The target is the chaperone NapD from Pseudomonadota.

Target sequence: MNISSVILGVAPADAAGVGERLAALAGVEVHALVEDGRMIVTIESASDGATVDTFEVIRQMPGVLSASLVYHHFESDPDEEA

Starting minibinder sequence: SNPWLEYQFYLVWLHAQAAGGSRRMRQETRQELLEAREYYREELRKNPGEAKLIKGIIRYVNKFIAHLESLDQ

Computed backbone of the complex, before any changes:
């Protein structure tokens, strides 16, 4: 099970509508809604592919000005540090 | 602006880096998330009018902790 966060930029006037649409998506929770339109959202998915699919739906929502997927990289050898 | 909200964004970033990082990073981050959870538990006591929001934050911090633990299994 993958948990990734998205930081959204949303115009303040659109925040309520975007929030409602986000809450309707399976595996998506809105956790913080700040006055300036930034939102913290989590995507819980079975795979990295499902996470990206859900992120693309979110990124394309009317009212979303910016979206940054804060993802975990697919795990590498534990000793890689570069 | 509200400094505890900025701390919240920091925790999101921290979780993402640890989830894609080394076991050492995950262990260090899990410890930092446990400390953040205690910080928000104290904020909950001090700010009962914000309880719904603060409980939501604690909930996703718990999700982050559990997720990092699952990656180390």
């Amino acid at each position: 099970m993958n948990i990734s966060s998205v930081i959204l930029g949303v115009a303040p006037a659109d925040a309520a509508g975007v929030g409602e649409r986000l809450a309707a998506l399976a595996g998506v929770e809105v956790h913080a809604l700040v006055e300036d339109g930034r939102m913290i959202v989590t995507i819980e998915s079975a795979s990295d592919g499902a996470t990206v699919d859900t992120f693309e739906v979110i990124r394309q929502m009317p009212g979303v000005l910016s979206a940054s997927l804060v993802y975990h990289h697919f795990e590498s050898d534990p000793d890689e540090e570069a | 602006s509200n400094p505890w909200l900025e701390y919240q964004f920091y925790l999101v970033w921290l979780h993402a880096q640890a989830a894609g990082g080394s076991r050492r990073m995950r262990q260090e981050t899990r410890q930092e998330l446990l400390e953040a959870r205690e910080y928000y538990r104290e904020e909950l006591r001090k700010n009962p009018g914000e309880a719904k929001l603060i409980k939501g934050i604690i909930r996703y911090v718990n999700k982050f902790i559990a997720h990092l633990e699952s990656l180390d299994q």

All structures and changes in binding described here are predicted, not measured.

Trial 1 makes the replacement F9V in helix 1 of the starting design, which serves as the first baseline. With F9V in place, predicted binding is about the same as for the baseline. The binder's F9 lies against target I7, V34, R38 and I40, whereas valine reaches only I7, and binder V12 gains a contact with target S5. The aromatic ring thus appears dispensable despite its reach. The replacement is not kept.

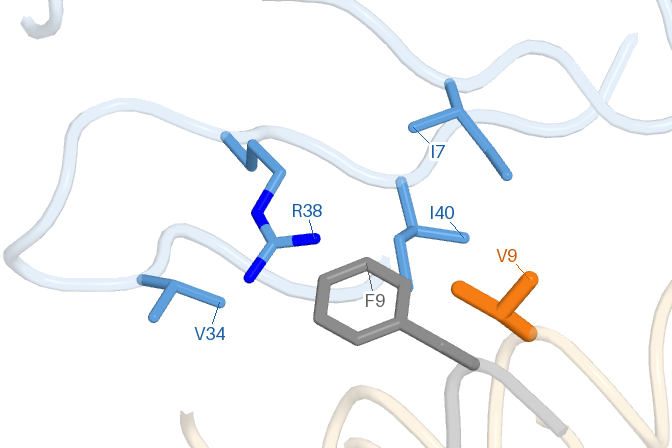
F9V is shown with the old side chain in gray, the new one in orange, and target I7, V34, R38 and I40 in blue. Each close-up shows one of several predicted models, with close polar atoms joined by dashes; a bond that most other predictions lack is treated as absent in the text.

Trial 2 places F9N at the same position. With it installed, the design is expected to be an inferior binder, so F9 stays. The variant cannot be placed reliably on the target, leaving its contacts unknown. Since the similarly sized valine is tolerated, the likely problem is a polar amide facing a largely hydrophobic patch.

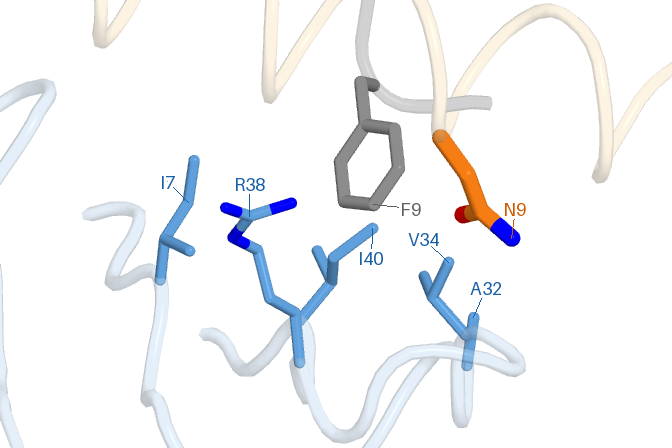
F9N is shown with target I7, A32, V34, R38 and I40.

Trial 3 combines A16M and G20S in helix 1. This variant is predicted to bind the target worse and is set aside. In the baseline, binder A16 rests on target V70, and binder G20 grazes target H72 and H73. Both replacements add volume near these loop residues and may crowd them, but the variant has no dependable bound structure, and the two effects cannot be separated.

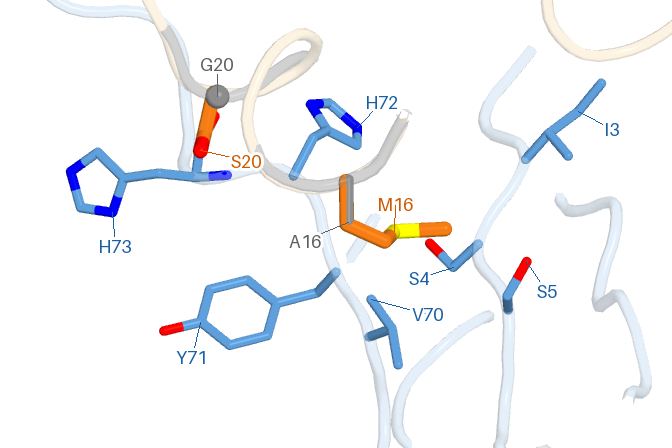
A16M and G20S are overlaid on the baseline pose, with target residues including V70, Y71, H72 and H73.

Trial 4 tests A16V alone. Predicted affinity is diminished versus the baseline, and alanine is retained. How this variant sits on the target is uncertain. Valine branches close to the backbone and suits a helix less well than alanine, so it may fit poorly against target V70 or destabilize helix 1.

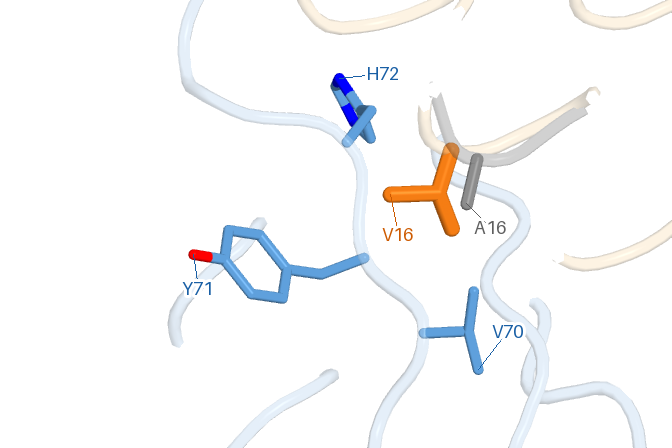
A16V is overlaid on the baseline pose beside target V70, Y71 and H72.

Trial 5 pairs E6L in helix 1 with R26P in helix 2. Relative to the baseline, the pair is predicted to disfavor complex formation and is dropped. No reliable complex emerges, but leucine cannot reproduce the salt bridge from binder E6 to target R38. Binder R26 has no persistent target contact, although proline there could disrupt its helix. Either replacement could be responsible.

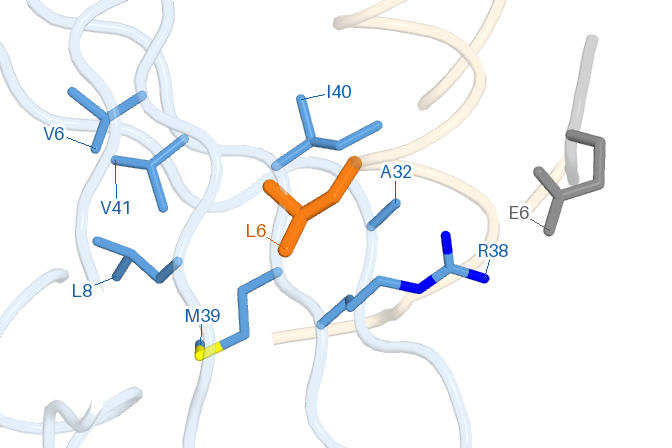
E6L is overlaid on the baseline pose, with target residues including R38, M39 and I40.

Trial 6 introduces A16W. Applied to this binder, it yields a looser predicted binder and is not kept. The position of the indole is unresolved, as the modelled complex is uncertain. Together with A16V, the result suggests that the site facing target V70 suits a side chain as small as alanine.

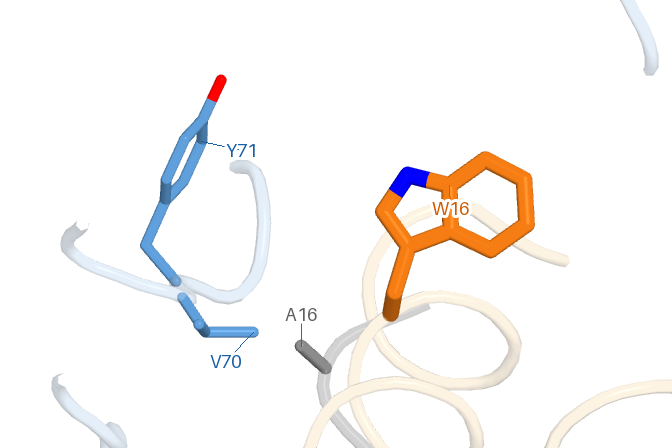
A16W is overlaid on the baseline pose next to target V70 and Y71.

Trial 7 shortens an acidic side chain with E6D. With aspartate in place, computed binding is about level with the baseline, which stays unchanged. The salt bridge to target R38 disappears, and binder D6 finds no lasting partner. That bridge therefore seems to contribute little, and its loss alone is unlikely to explain trial 5.

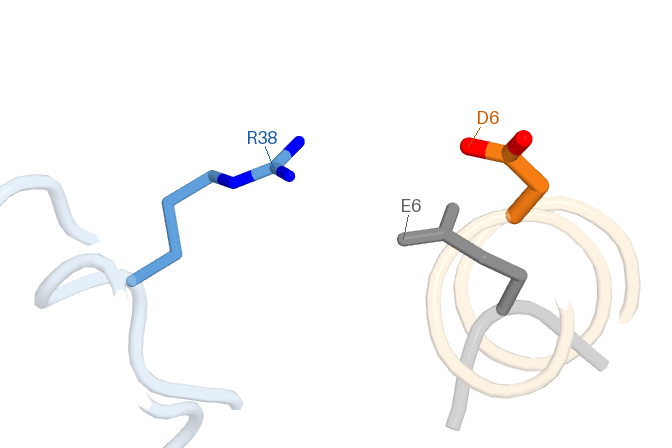
E6D is shown with target R38.

Trial 8 makes L5F and W13H in helix 1. With both installed, the design is predicted to be a superior binder. Binder L5 has no consistent target contact, but F5 reaches A32 and V34 on a target strand. Binder H13 settles against target V70, which W13 only brushes, and binder V12 gains target S5. Covering more nonpolar surface plausibly helps, though neither replacement can be credited alone. Both enter the baseline.

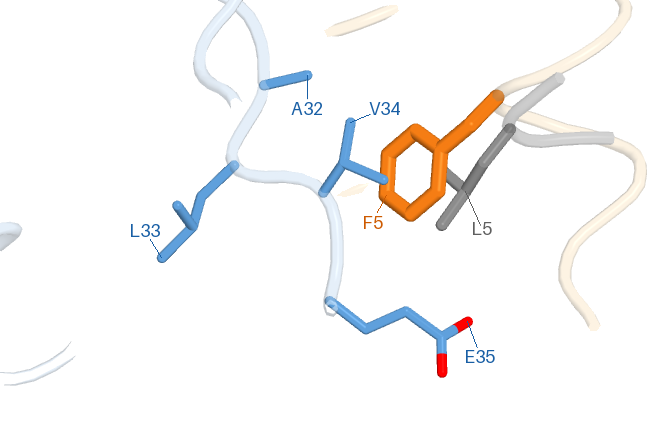
L5F is shown with target A32, L33, V34 and E35.

Trial 9 combines Q8A in helix 1 with Y60H in helix 3. The variant is predicted to bind the target better and becomes the baseline. Binder A8 keeps only a trace of the contact that Q8 makes with target I40. Binder H60 preserves the tyrosine's hydrogen bond to target S5 and its contacts with H31 and I40, but not T42. Elsewhere, binder N2, F5 and V12 pick up target V34, M39 and I40, respectively. The smaller side chains may together let neighboring residues seat more closely.

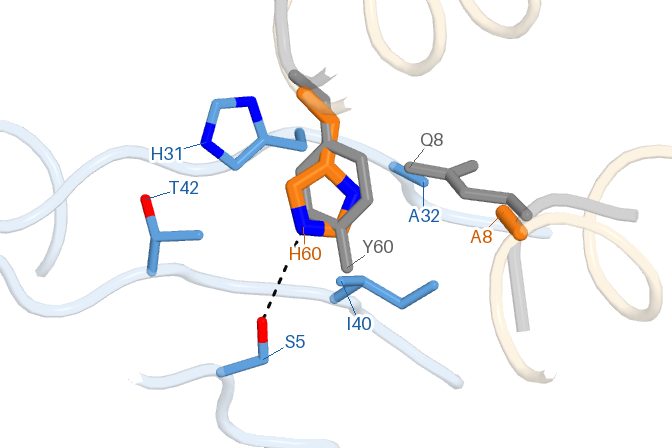
Y60H and Q8A are shown with target S5, H31, A32, I40 and T42.

Trial 10 introduces K63W and H67Y in helix 3. Predicted affinity is greatly diminished versus the baseline, and neither is kept. In the baseline, binder K63 lies along target I3, H31 and T42 and forms salt bridges with E29 and E44. Binder H67 meets target I3 and hydrogen bonds to the backbone of M1. The variant has no trustworthy placement, so added bulk and lost charge pairing remain possible causes only.

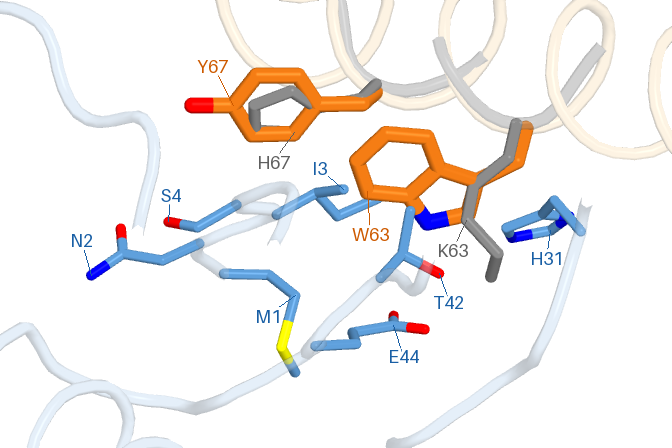
K63W and H67Y are overlaid on the baseline pose, with target residues including M1, I3, H31, T42 and E44.

Trial 11 tests L53F in helix 3. Relative to the baseline, it seems to leave modelled complex formation unaffected, and L53 remains. Both side chains cover target A32 and V34, so the larger ring apparently adds little. The hydrogen bond from binder H60 to target S5 is lost without an evident net cost.

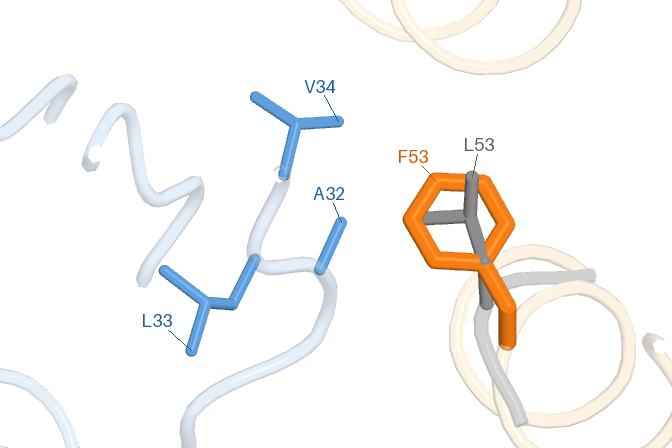
L53F is shown with target A32, L33 and V34.

Trial 12 returns to helix 1 with F9I. The replacement yields a tighter predicted binder and is carried forward. In this baseline, binder F9 contacts only target I7, as does the new isoleucine, and binder Q17 loses its contact with target H72. These contacts do not explain the gain. Isoleucine may simply fit this hydrophobic site well, consistent with the tolerance of valine and the penalty for asparagine in the starting design.

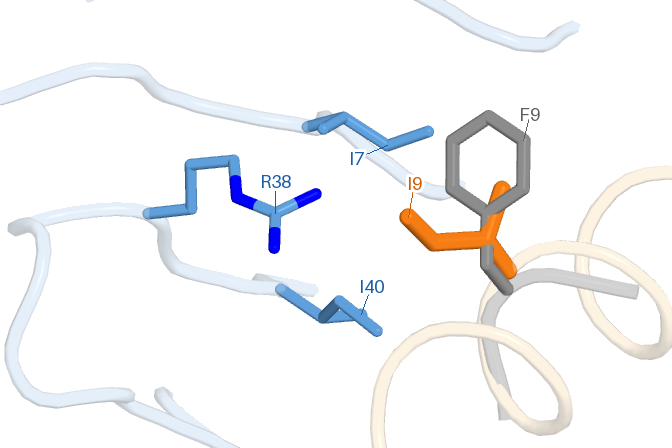
F9I is shown with target I7, R38 and I40.

Trial 13 pairs F5Q in helix 1 with R59H in helix 3. With these in place, predicted binding is far weaker than for the baseline, and the pair is rejected. Binder F5 spans target A32, V34, R38, M39 and I40, whereas glutamine engages only E35, touching it and hydrogen bonding to its backbone. Binder N2 loses target V34, binder E6 loses its salt bridge to target R38, and binder I9 shifts from target I7 to I40. Binder position 59 only skims the target with either residue, so removal of the phenyl ring is the likelier cause, although it is not isolated.

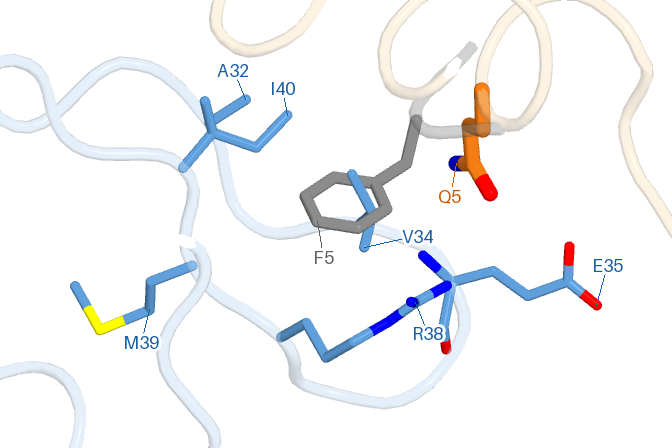
F5Q is shown with target A32, V34, E35, R38, M39 and I40.

Trial 14 makes H60L in helix 3. With leucine installed, the design is expected to be a superior binder and becomes the baseline. Binder H60 here contacts target H31 and hydrogen bonds to S5. Leucine gives up that bond but lies against both H31 and I40. Across tyrosine, histidine and leucine, the results suggest that compact nonpolar packing is worth more at this position than the hydrogen bond, whose partners must shed water to form it.

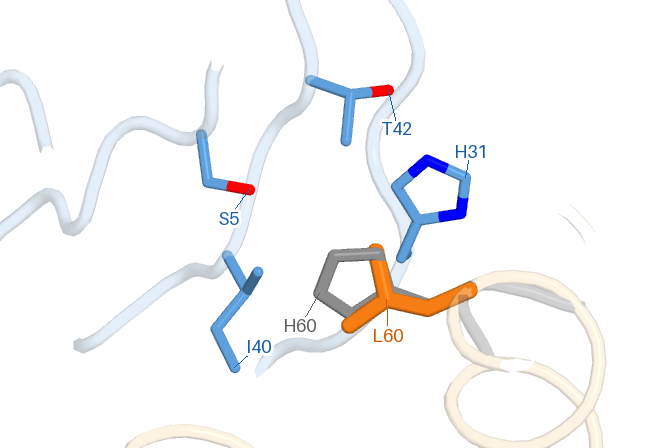
H60L is shown with target S5, H31, I40 and T42.

Trial 15 combines N2L in the binder's N-terminal loop with A16Y. The variant is computed to bind the target worse and is discarded. Binder N2 contacts target V34, while L2 only grazes target D36 and R38. Binder Y16 keeps the alanine's contacts with target V70 and H72 and adds Y71, so a wider footprint does not ensure a better outcome. The result agrees with the other bulky replacements at position 16, but N2L may share the cost.

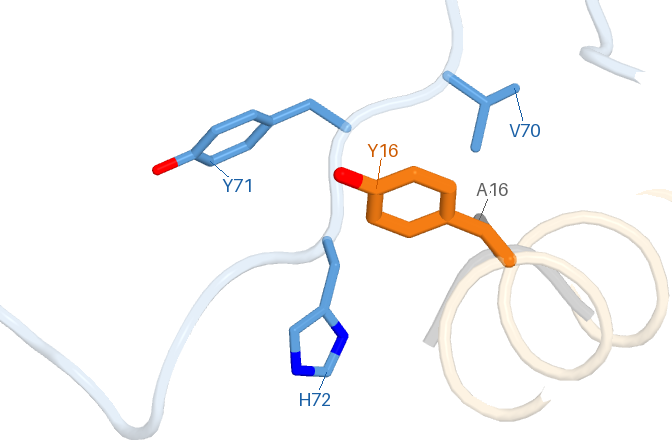
A16Y is shown with target V70, Y71 and H72.

Trial 16 introduces H13E and A16S in helix 1. Predicted affinity is retained, and the baseline stands. Binder E13 largely withdraws from target V70, and binder I9 loses target I7. Binder S16 stays against target V70 and hydrogen bonds to the backbone of Y71 and H72. Serine seems small enough for this site, and its new bonds may offset the losses, although each replacement could also be neutral.

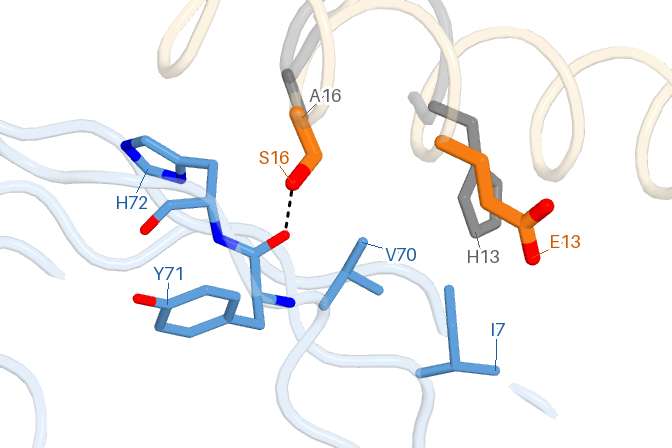
A16S and H13E are shown with target I7, V70, Y71 and H72.

Trial 17 tests Q17E in helix 1. Relative to the baseline, it is predicted to leave complex formation essentially unaffected and is not adopted. Binder Q17 again touches target H72 in the current baseline, while glutamate makes no sustained target contact. This interaction appears to matter little, as its loss in trial 12 also suggests.

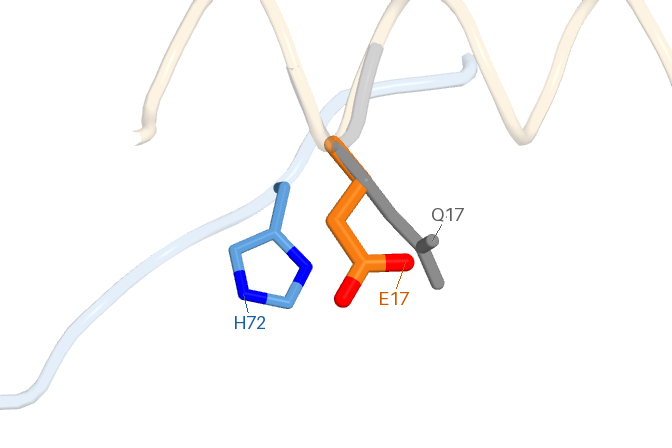
Q17E is shown with target H72.

Trial 18 pairs R59Y with K63Q in helix 3. Together they yield a binder predicted to be equivalent to the baseline, which is retained. Binder R59 hydrogen bonds to the backbone of target V30, whereas tyrosine leans on target H31. Binder Q63 hydrogen bonds to target E29, in place of the lysine's salt bridges to E29 and E44 and its contacts with I3 and T42. Unless tyrosine compensates, the positive charge seems dispensable, which points toward bulk or H67Y as the problem in trial 10.

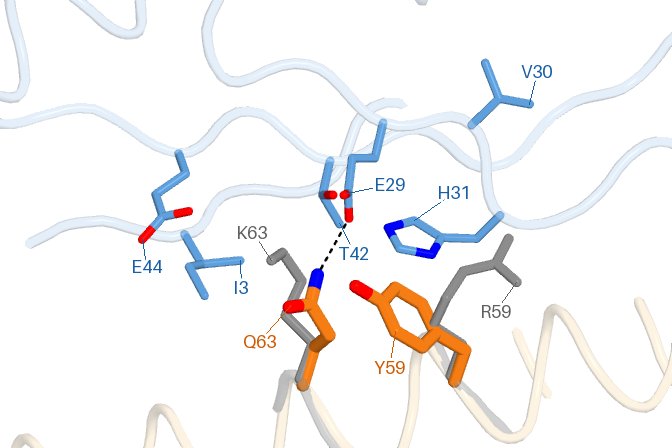
K63Q and R59Y are shown with target I3, E29, V30, H31, T42 and E44.

The best design in the series is that of trial 14. It differs from the start by L5F, Q8A, F9I, W13H and Y60L, is predicted to bind far better, and has a confidently modelled interface.

Final sequence: SNPWFEYAIYLVHLHAQAAGGSRRMRQETRQELLEAREYYREELRKNPGEAKLIKGIIRLVNKFIAHLESLDQ

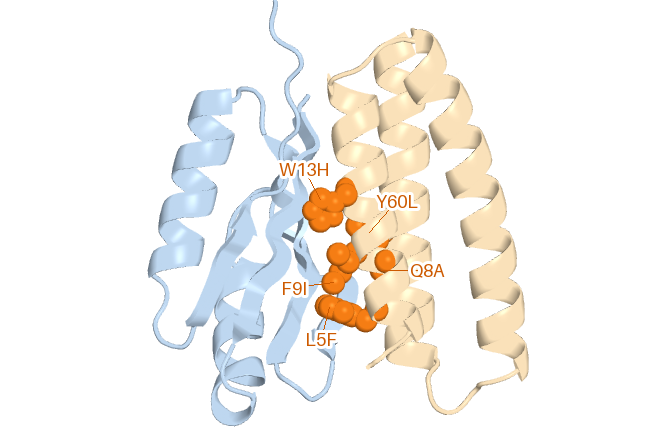
The final complex is shown with the target in pale blue, the binder in pale orange, and side chains that differ from the start as orange spheres.

The predictions favor a binder that lays nonpolar side chains from helices 1 and 3 across the strands of NapD. Phenylalanine suits binder position 5, over target A32, V34 and R38 to I40. Isoleucine suits binder position 9, against target I7, and leucine suits position 60, against target H31 and I40. Binder V12 and L53 extend this surface, and alanine at position 8 may leave it room to seat. Facing the target loop at V70 and H72, the predictions favor a small residue at binder position 16, alanine or possibly serine, with histidine accepted at position 13. Binder K63 and H67 cover the region around target I3, though glutamine at 63 is tolerated alongside R59Y.

The replacements to avoid are polar amides at binder position 9 and probably 5, valine or larger residues at 16, large aromatics at 63 and 67 together, and possibly proline within helix 2. Individual salt bridges and hydrogen bonds can often be given up at little predicted cost, so well-fitted hydrophobic contact appears to matter most for this target.